Side-chain replacements in a minibinder against a DUF433 domain-containing protein

The target is a DUF433 domain-containing protein from Planctomycetia.

Target sequence: MGGTIMTVLEQQQPLTLPVPLYEDPPGVFRVGKSRVLLELVIRAFQRGQTPEGIVQSYDTLSLRDVYAVVSYYLANPAPIDEYLGACDQKAEAMRQKLQAAGMTGGVGKEELLARARTKGLFRDQASGR

Starting minibinder: MSEEEREILLREVRETAEEIYRKLGDVSLDELMNAVAYFLGYPEIYADEEAEEVLKEFLEEMR

Backbone model:
Amino acid sequence: MGGTIMTVLEQQQPLTLPVPLYEDPPGVFRVGKSRVLLELVIRAFQRGQTPEGIVQSYDTLSLRDVYAVVSYYLANPAPIDEYLGACDQKAEAMRQKLQAAGMTGGVGKEELLARARTKGLFRDQASGR
Amino acid sequence: MSEEEREILLREVRETAEEIYRKLGDVSLDELMNAVAYFLGYPEIYADEEAEEVLKEFLEEMR
Repeated sequence: MGGTIMTVLEQQQPLTLPVPLYEDPPGVFRVGKSRVLLELVIRAFQRGQTPEGIVQSYDTLSLRDVYAVVSYYLANPAPIDEYLGACDQKAEAMRQKLQAAGMTGGVGKEELLARARTKGLFRDQASGR
Repeated sequence: MSEEEREILLREVRETAEEIYRKLGDVSLDELMNAVAYFLGYPEIYADEEAEEVLKEFLEEMR
């Protein structure tokens, strides 16, 4: 068996799928038609999130694009891991610059919004009770 | 999120960028978004086109 199927595949151009990555700015990769960074998608996958879960976390992503990026990563781990390492180095350098300048990380979006509500009398009670 | 909470978040995004710029000087948009996301605990900023536009406009004003 064979021959016919193998002949059809051999007569066609190599089957390829576009990998939905783009650079903006140069050196920074983002996924699909979103502004979501490649590193956020791959790191979520490495932590065990499924493509479905990743789309739930970043709703500007399409499921198709996440599957395509994850598939590309699994086929090309070395260059992606190198890119992620460079991303980690940049993030650590920025964190160190902020720390040295006295900006030692925020309290988070949720706490920020809660503080804003308290000033507006929405949550001015001592809710720590 | 209410419209008031949205406005407060976007204002804080811009004010954080102002402080980053004041303390560190010029940075790329990517660096600024990374720093703001870290400082505010807002990794979803990369899915927030309004916040990104605020930061783009801020950097254009600073040059």

All structures and binding outcomes described here are computed predictions, and none comes from an experiment.

The starting design serves as the template, the best design so far, against which a variant is judged. The first variant combines L9M and L24F in the binder's first helix, where L9 rests against target K109 and L24 against target K97. Predicted binding is weaker, and the pair is discarded. The complex cannot be modelled reliably, so it is unclear whether the flexible methionine or the bulky ring is responsible.

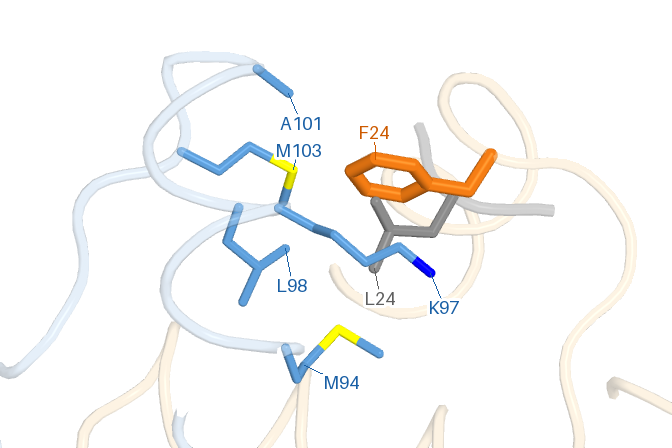
L24F near target M94, K97, L98, A101 and M103, with the old side chain gray, the new one orange and target residues blue. These views use one predicted model apiece and draw its polar contacts as dashes; the text follows the consensus of the predictions, so the two can differ.

The next variant carries F39Y and E52D. Binder F39, in helix 2, lies against target M103, G105 and G106, while E52, in helix 4, forms a salt bridge with target R35. Computed binding is essentially unchanged, and the template stays. Y39 retains the backbone hydrogen bond to target G106, and D52 pairs with both R35 and R30. Preserving the ring and the negative charge probably preserves what these positions do.

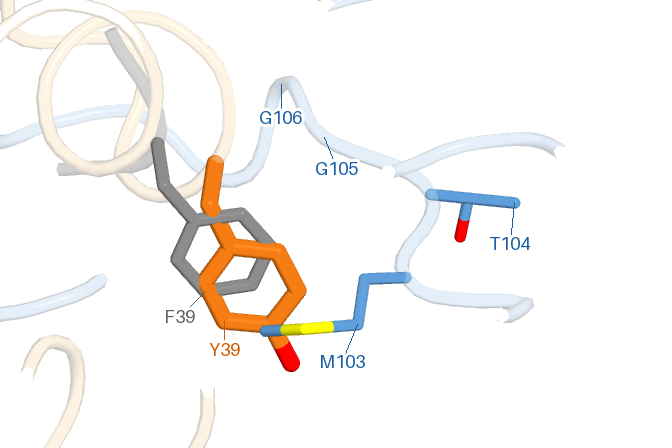
F39Y beside target M103, T104, G105 and G106.

E31I replaces a helix 2 glutamate that leans on target M94. The predicted loss is large. No dependable arrangement of the complex emerges, and the old contact does not explain why, since isoleucine would seem a reasonable partner for methionine. Its branched shape may fit poorly, or the lost charge may matter near the target's lysines.

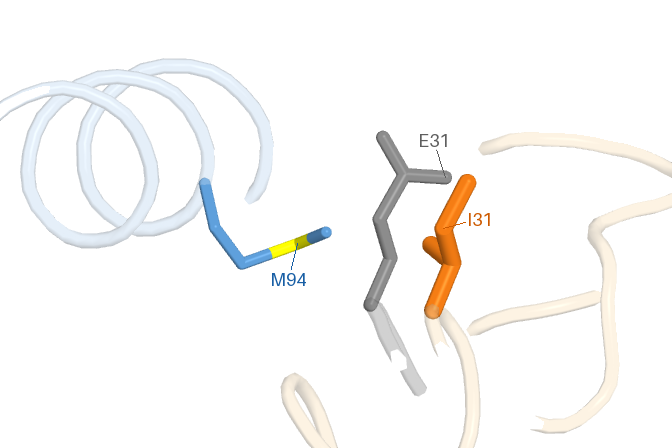
E31I next to target M94.

Y38F and E52Q alter a helix 2 tyrosine that contacts target R95, L98 and G105, together with the glutamate paired with target R35. The combination is predicted to impair binding severely and yields no trustworthy complex. Glutamine cannot form the salt bridge and phenylalanine lacks the hydroxyl, but their effects cannot be separated.

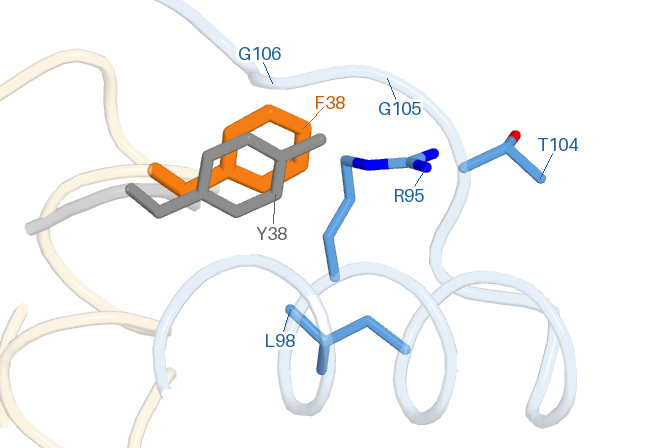
Y38F among target R95, L98, T104, G105 and G106.

L9G and E44K both involve neighbours of target K109, which binder L9 lies against and E44, in helix 3, only grazes. Computed binding goes down, and the binder's placement becomes uncertain. Glycine removes a nonpolar side chain and tends to loosen helices, while the new lysine could be repelled by K109. Either might account for the loss.

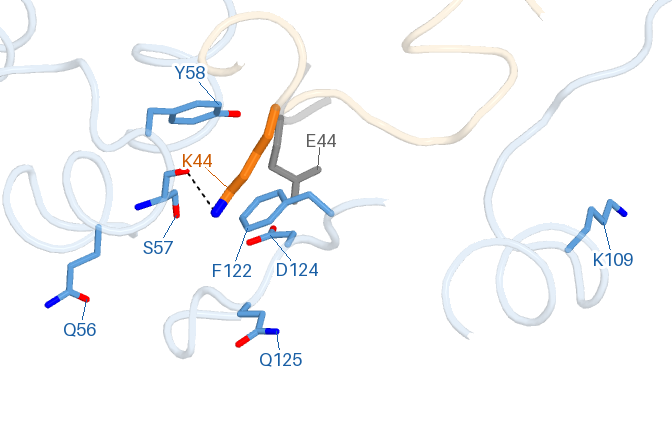
E44K with target residues including S57, Y58 and K109.

K23E is paired with A35W. Binder K23, in helix 1, hydrogen-bonds to the backbone of target A101 and touches A101 and M103, and A35, in helix 2, sits against target M94 and L98. Predicted binding is much weaker, with no reliable structure to inspect. Glutamate cannot donate the lysine's hydrogen bond, and tryptophan may be too large for the alanine's space.

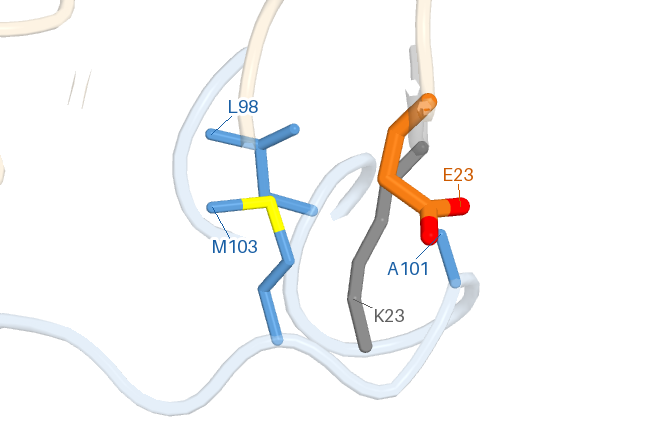
K23E near target L98, A101 and M103.

Y46M changes a helix 3 tyrosine that covers target L37 and L40. The replacement is predicted to be tolerated, without a gain, and is not retained. Methionine still reaches L37 but no longer the target's L40, and binder L9 shifts from target K109 to L112. A flexible nonpolar chain apparently does enough here to stand in for the ring.

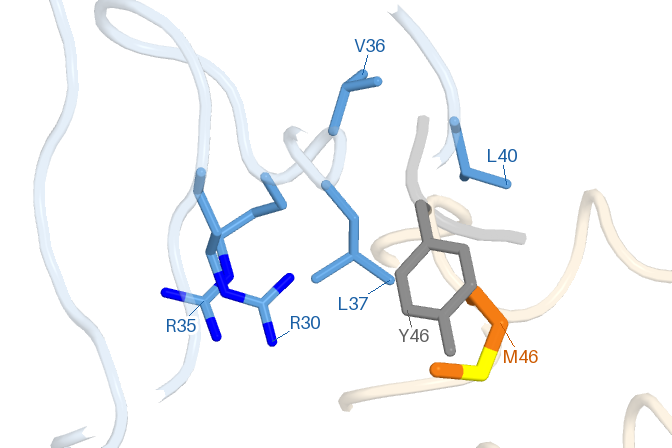
Y46M with target R30, R35, V36, L37 and L40.

F39Y is next combined with E44M. In the template, F39 lies along target M103, G105 and G106, and E44 is at the edge of target K109. Predicted binding holds level, so the template stands. Y39 contacts target M103, T104 and G105, and M44 meets target S57 and Y58. Binder E12 and E15 pair with target K119, but contacts of binder L9 and L40 with K109 disappear, so gains and losses may cancel.

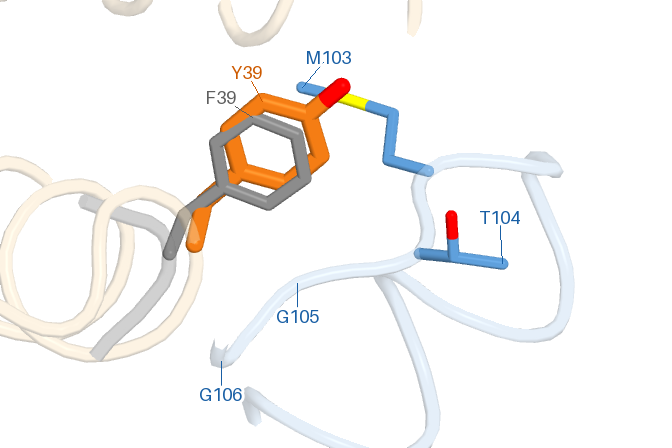
F39Y alongside target residues M103 to G106.

E52R reverses the charge of the binder residue that pairs with target R35. It is predicted to impair binding. The new arginine still touches R35, now bringing two positive charges together, and the salt bridge from binder D30 to target K90 also disappears. Exchanging attraction for repulsion is the likely cause, consistent with the tolerance of the earlier aspartate variant.

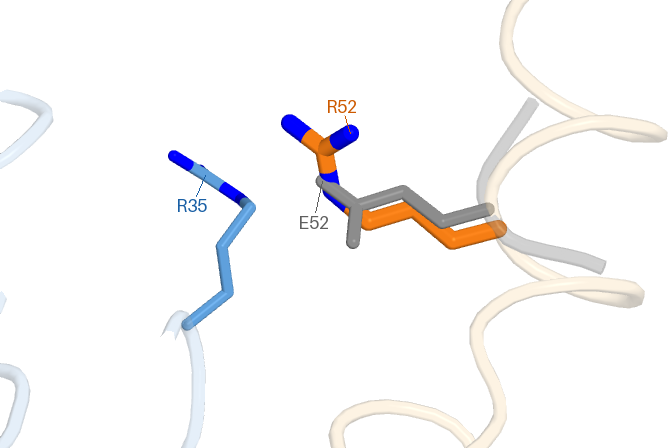
E52R facing target R35.

E19H and I20M change adjacent helix 1 residues that both touch target M103. The result is a large predicted loss, and the model settles on no convincing complex. The packing around M103 may depend on the shapes of these side chains, although neither replacement can be blamed individually.

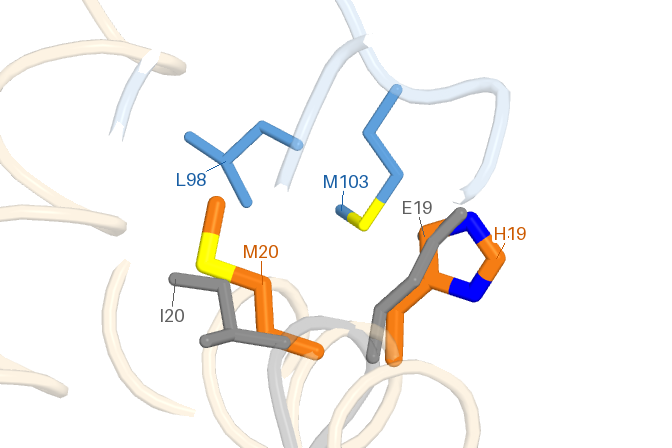
E19H and I20M near target L98 and M103.

A47S adds a hydroxyl to a helix 3 alanine that only brushes target V36. It is predicted to improve binding, and this variant becomes the template. S47 nestles against target Y58 and T60 and hydrogen-bonds to T60. Elsewhere, binder I20 and L24 reach target L98, and D30 pairs with target R30. Serine probably suits the site because it offers the target loop a polar partner while adding little bulk.

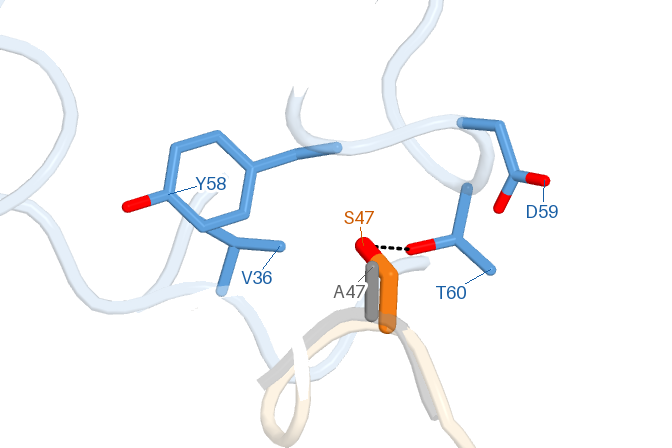
A47S with target V36, Y58, D59 and T60.

On this template, L9R and T16I replace two helix 1 residues with only glancing contacts, L9 with target K109, L112 and L113, and T16 with target M103. Computed binding falls sharply, and the binding geometry is unresolved. An arginine near K109 could be repelled, but the isoleucine may also contribute.

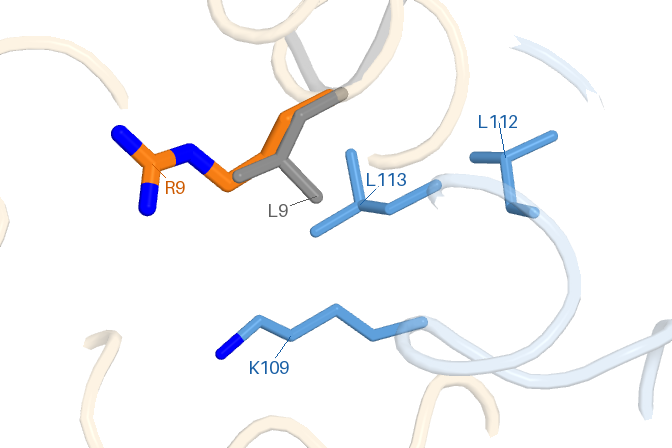
L9R near target K109, L112 and L113, with the variant laid onto the earlier design's pose.

K23L replaces the lysine that touches target A101 and hydrogen-bonds to its backbone. It is predicted to be highly damaging. Leucine contacts target L98, A101 and M103 but cannot make the hydrogen bond, and binder F39 loses touch with target G105. The added nonpolar contact evidently fails to compensate. The lysine's amino group probably anchors the end of the target helix, which would also fit the loss in the K23E variant.

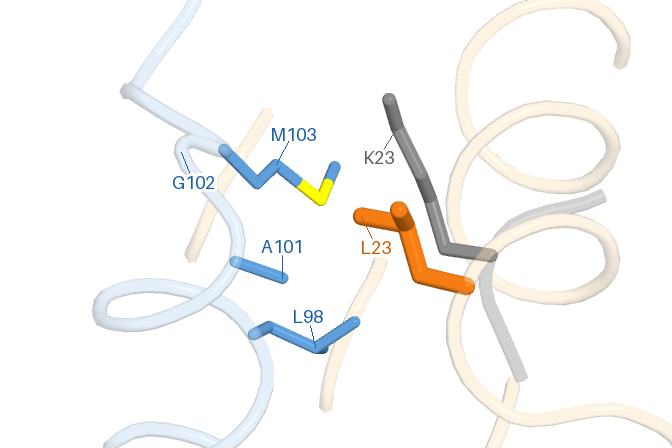
K23L with target L98, A101, G102 and M103.

Y42F and Y46F remove the hydroxyls from binder Y42, a loop residue against target K109, and Y46, which lies over target V36, L37 and L40. Predicted binding is weaker. F42 stays with K109, whereas F46 leaves its nonpolar patch and merely skims target R30 and R35. That displacement may matter, but the earlier tolerance of methionine argues against a strict need for the hydroxyl at position 46.

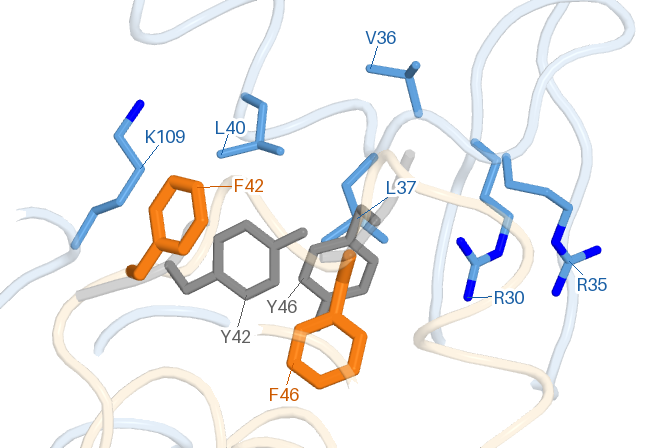
Y42F and Y46F with target R30, R35, V36, L37, L40 and K109.

L9I and L24M exchange two helix 1 leucines, the first loosely adjoining target K109, L112 and L113, the second contacting target K97 and L98. Computed binding goes down. I9 meets target L112 and A116, and M24 keeps K97 but trades L98 for A101. Binder E31 loses target M94, and D30 loses its salt bridge to target R30. Even these conservative replacements seem to disturb the fit of neighbouring helices.

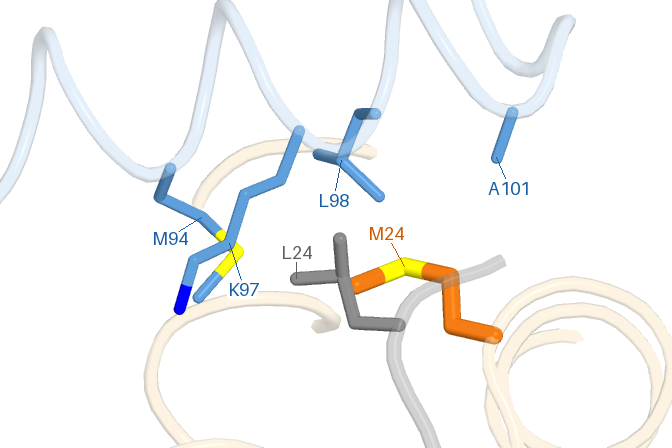
L24M near target M94, K97, L98 and A101.

E5A shortens a helix 1 glutamate that lies against target R117 and forms a salt bridge with it. The predicted loss is large. Alanine makes no persistent contact with the target, and the rest of the interface changes little. This suggests that the charge pair is an important anchor for the binder's N-terminal end.

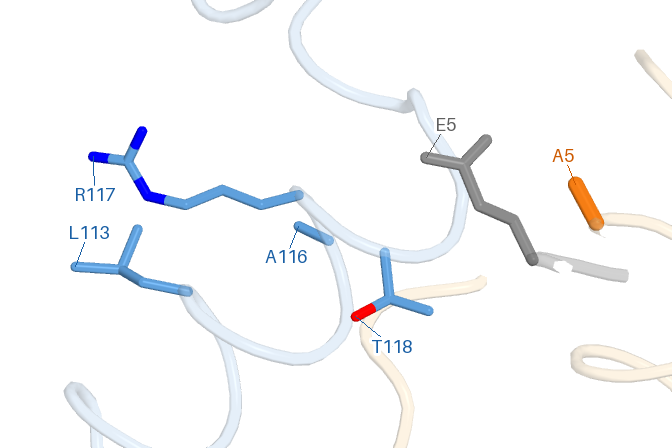
E5A near target L113, A116, R117 and T118.

Y38M and F39Y change neighbours in helix 2. In the template, Y38 touches target R95, and F39 contacts target L98, M103, T104 and G105. Predicted binding is stronger, and both are carried forward. M38 fits against target A91, M94 and R95, Y39 lies on M103 and G106, and binder A35 gains target L98. A flexible methionine may follow the target helix better than a ring does. The earlier F39Y variants were neutral, which points toward Y38M, although it is not tested alone.

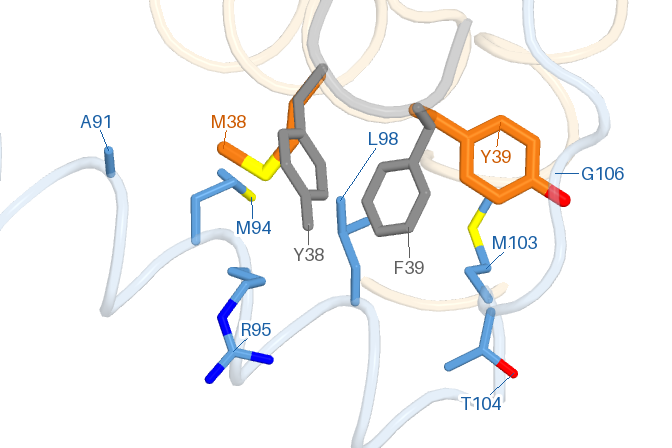
Y38M and F39Y with target A91, M94, R95, L98, M103, T104 and G106.

E5R puts a positive charge where the template's glutamate contacts target L113 and pairs with R117. It is predicted to impair binding greatly. The binder shifts, leaving R5 in faint contact with target F122, while binder I8, L9 and E12 lose target A116, K109 and L112, respectively. As with alanine, the missing salt bridge is the likely cause, perhaps compounded here by repulsion from R117.

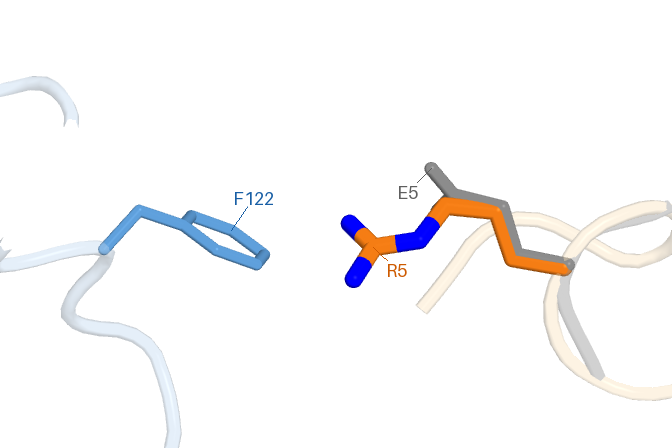
E5R near target F122, with the old binder laid onto the new pose.

N34E and L40M both fall in helix 2. Binder N34 has marginal contact with target L37, and binder L40 makes a backbone hydrogen bond to target K109. The pair is predicted to be advantageous and enters the template. E34 lies against target M94, M40 retains the backbone bond, and binder D30 regains its salt bridge to target K90. The longer, acidic glutamate may suit this lysine-bearing target helix, but its contribution cannot be separated from the methionine's.

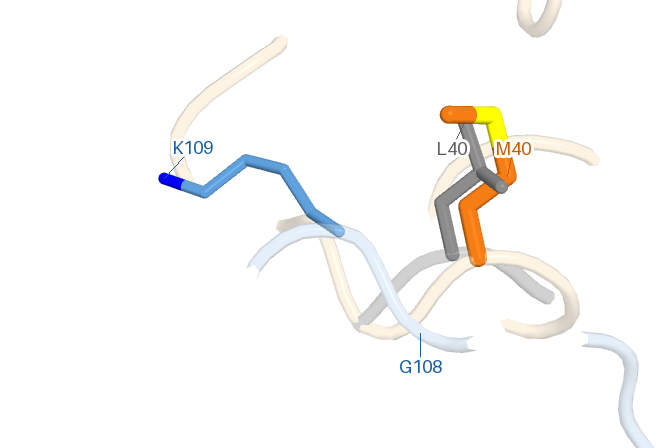
L40M beside target G108 and K109.

This last variant is the best design overall. It carries N34E, Y38M, F39Y, L40M and A47S, its interface is modelled with confidence, and its predicted binding is much stronger than that of the starting design.

Final minibinder: MSEEEREILLREVRETAEEIYRKLGDVSLDELMEAVAMYMGYPEIYSDEEAEEVLKEFLEEMR

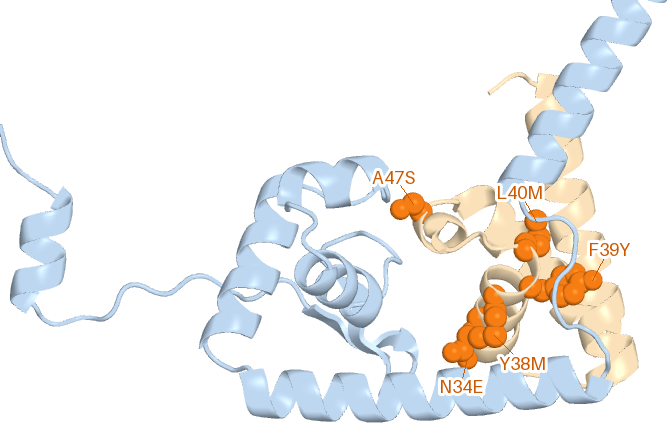
The final complex, with the target pale blue, the binder pale orange and side chains that differ from the start as orange spheres.

Against this target, the predictions favor a largely nonpolar centre held by specific polar contacts. Target M94, L98 and M103 form that centre, met by binder I20, a small A35, a flexible M38 and an aromatic residue at 39, with E31 and E34 also lying against M94. Single replacements give the clearest evidence for an acidic residue at binder position 5 opposite target R117, an acidic residue at 52 opposite target R35, glutamate at 31, lysine at 23 for the backbone of target A101, and serine at 47 for target T60. Binder position 46 accepts tyrosine or methionine against target L37.

The predictions disfavor positive charge at binder positions 5 and 52, alanine at 5, and replacement of K23 by leucine or E31 by isoleucine. They also favor retaining the leucines at 9 and 24, E19 and I20, and a small residue at 35, though more tentatively, because those positions are changed only in pairs.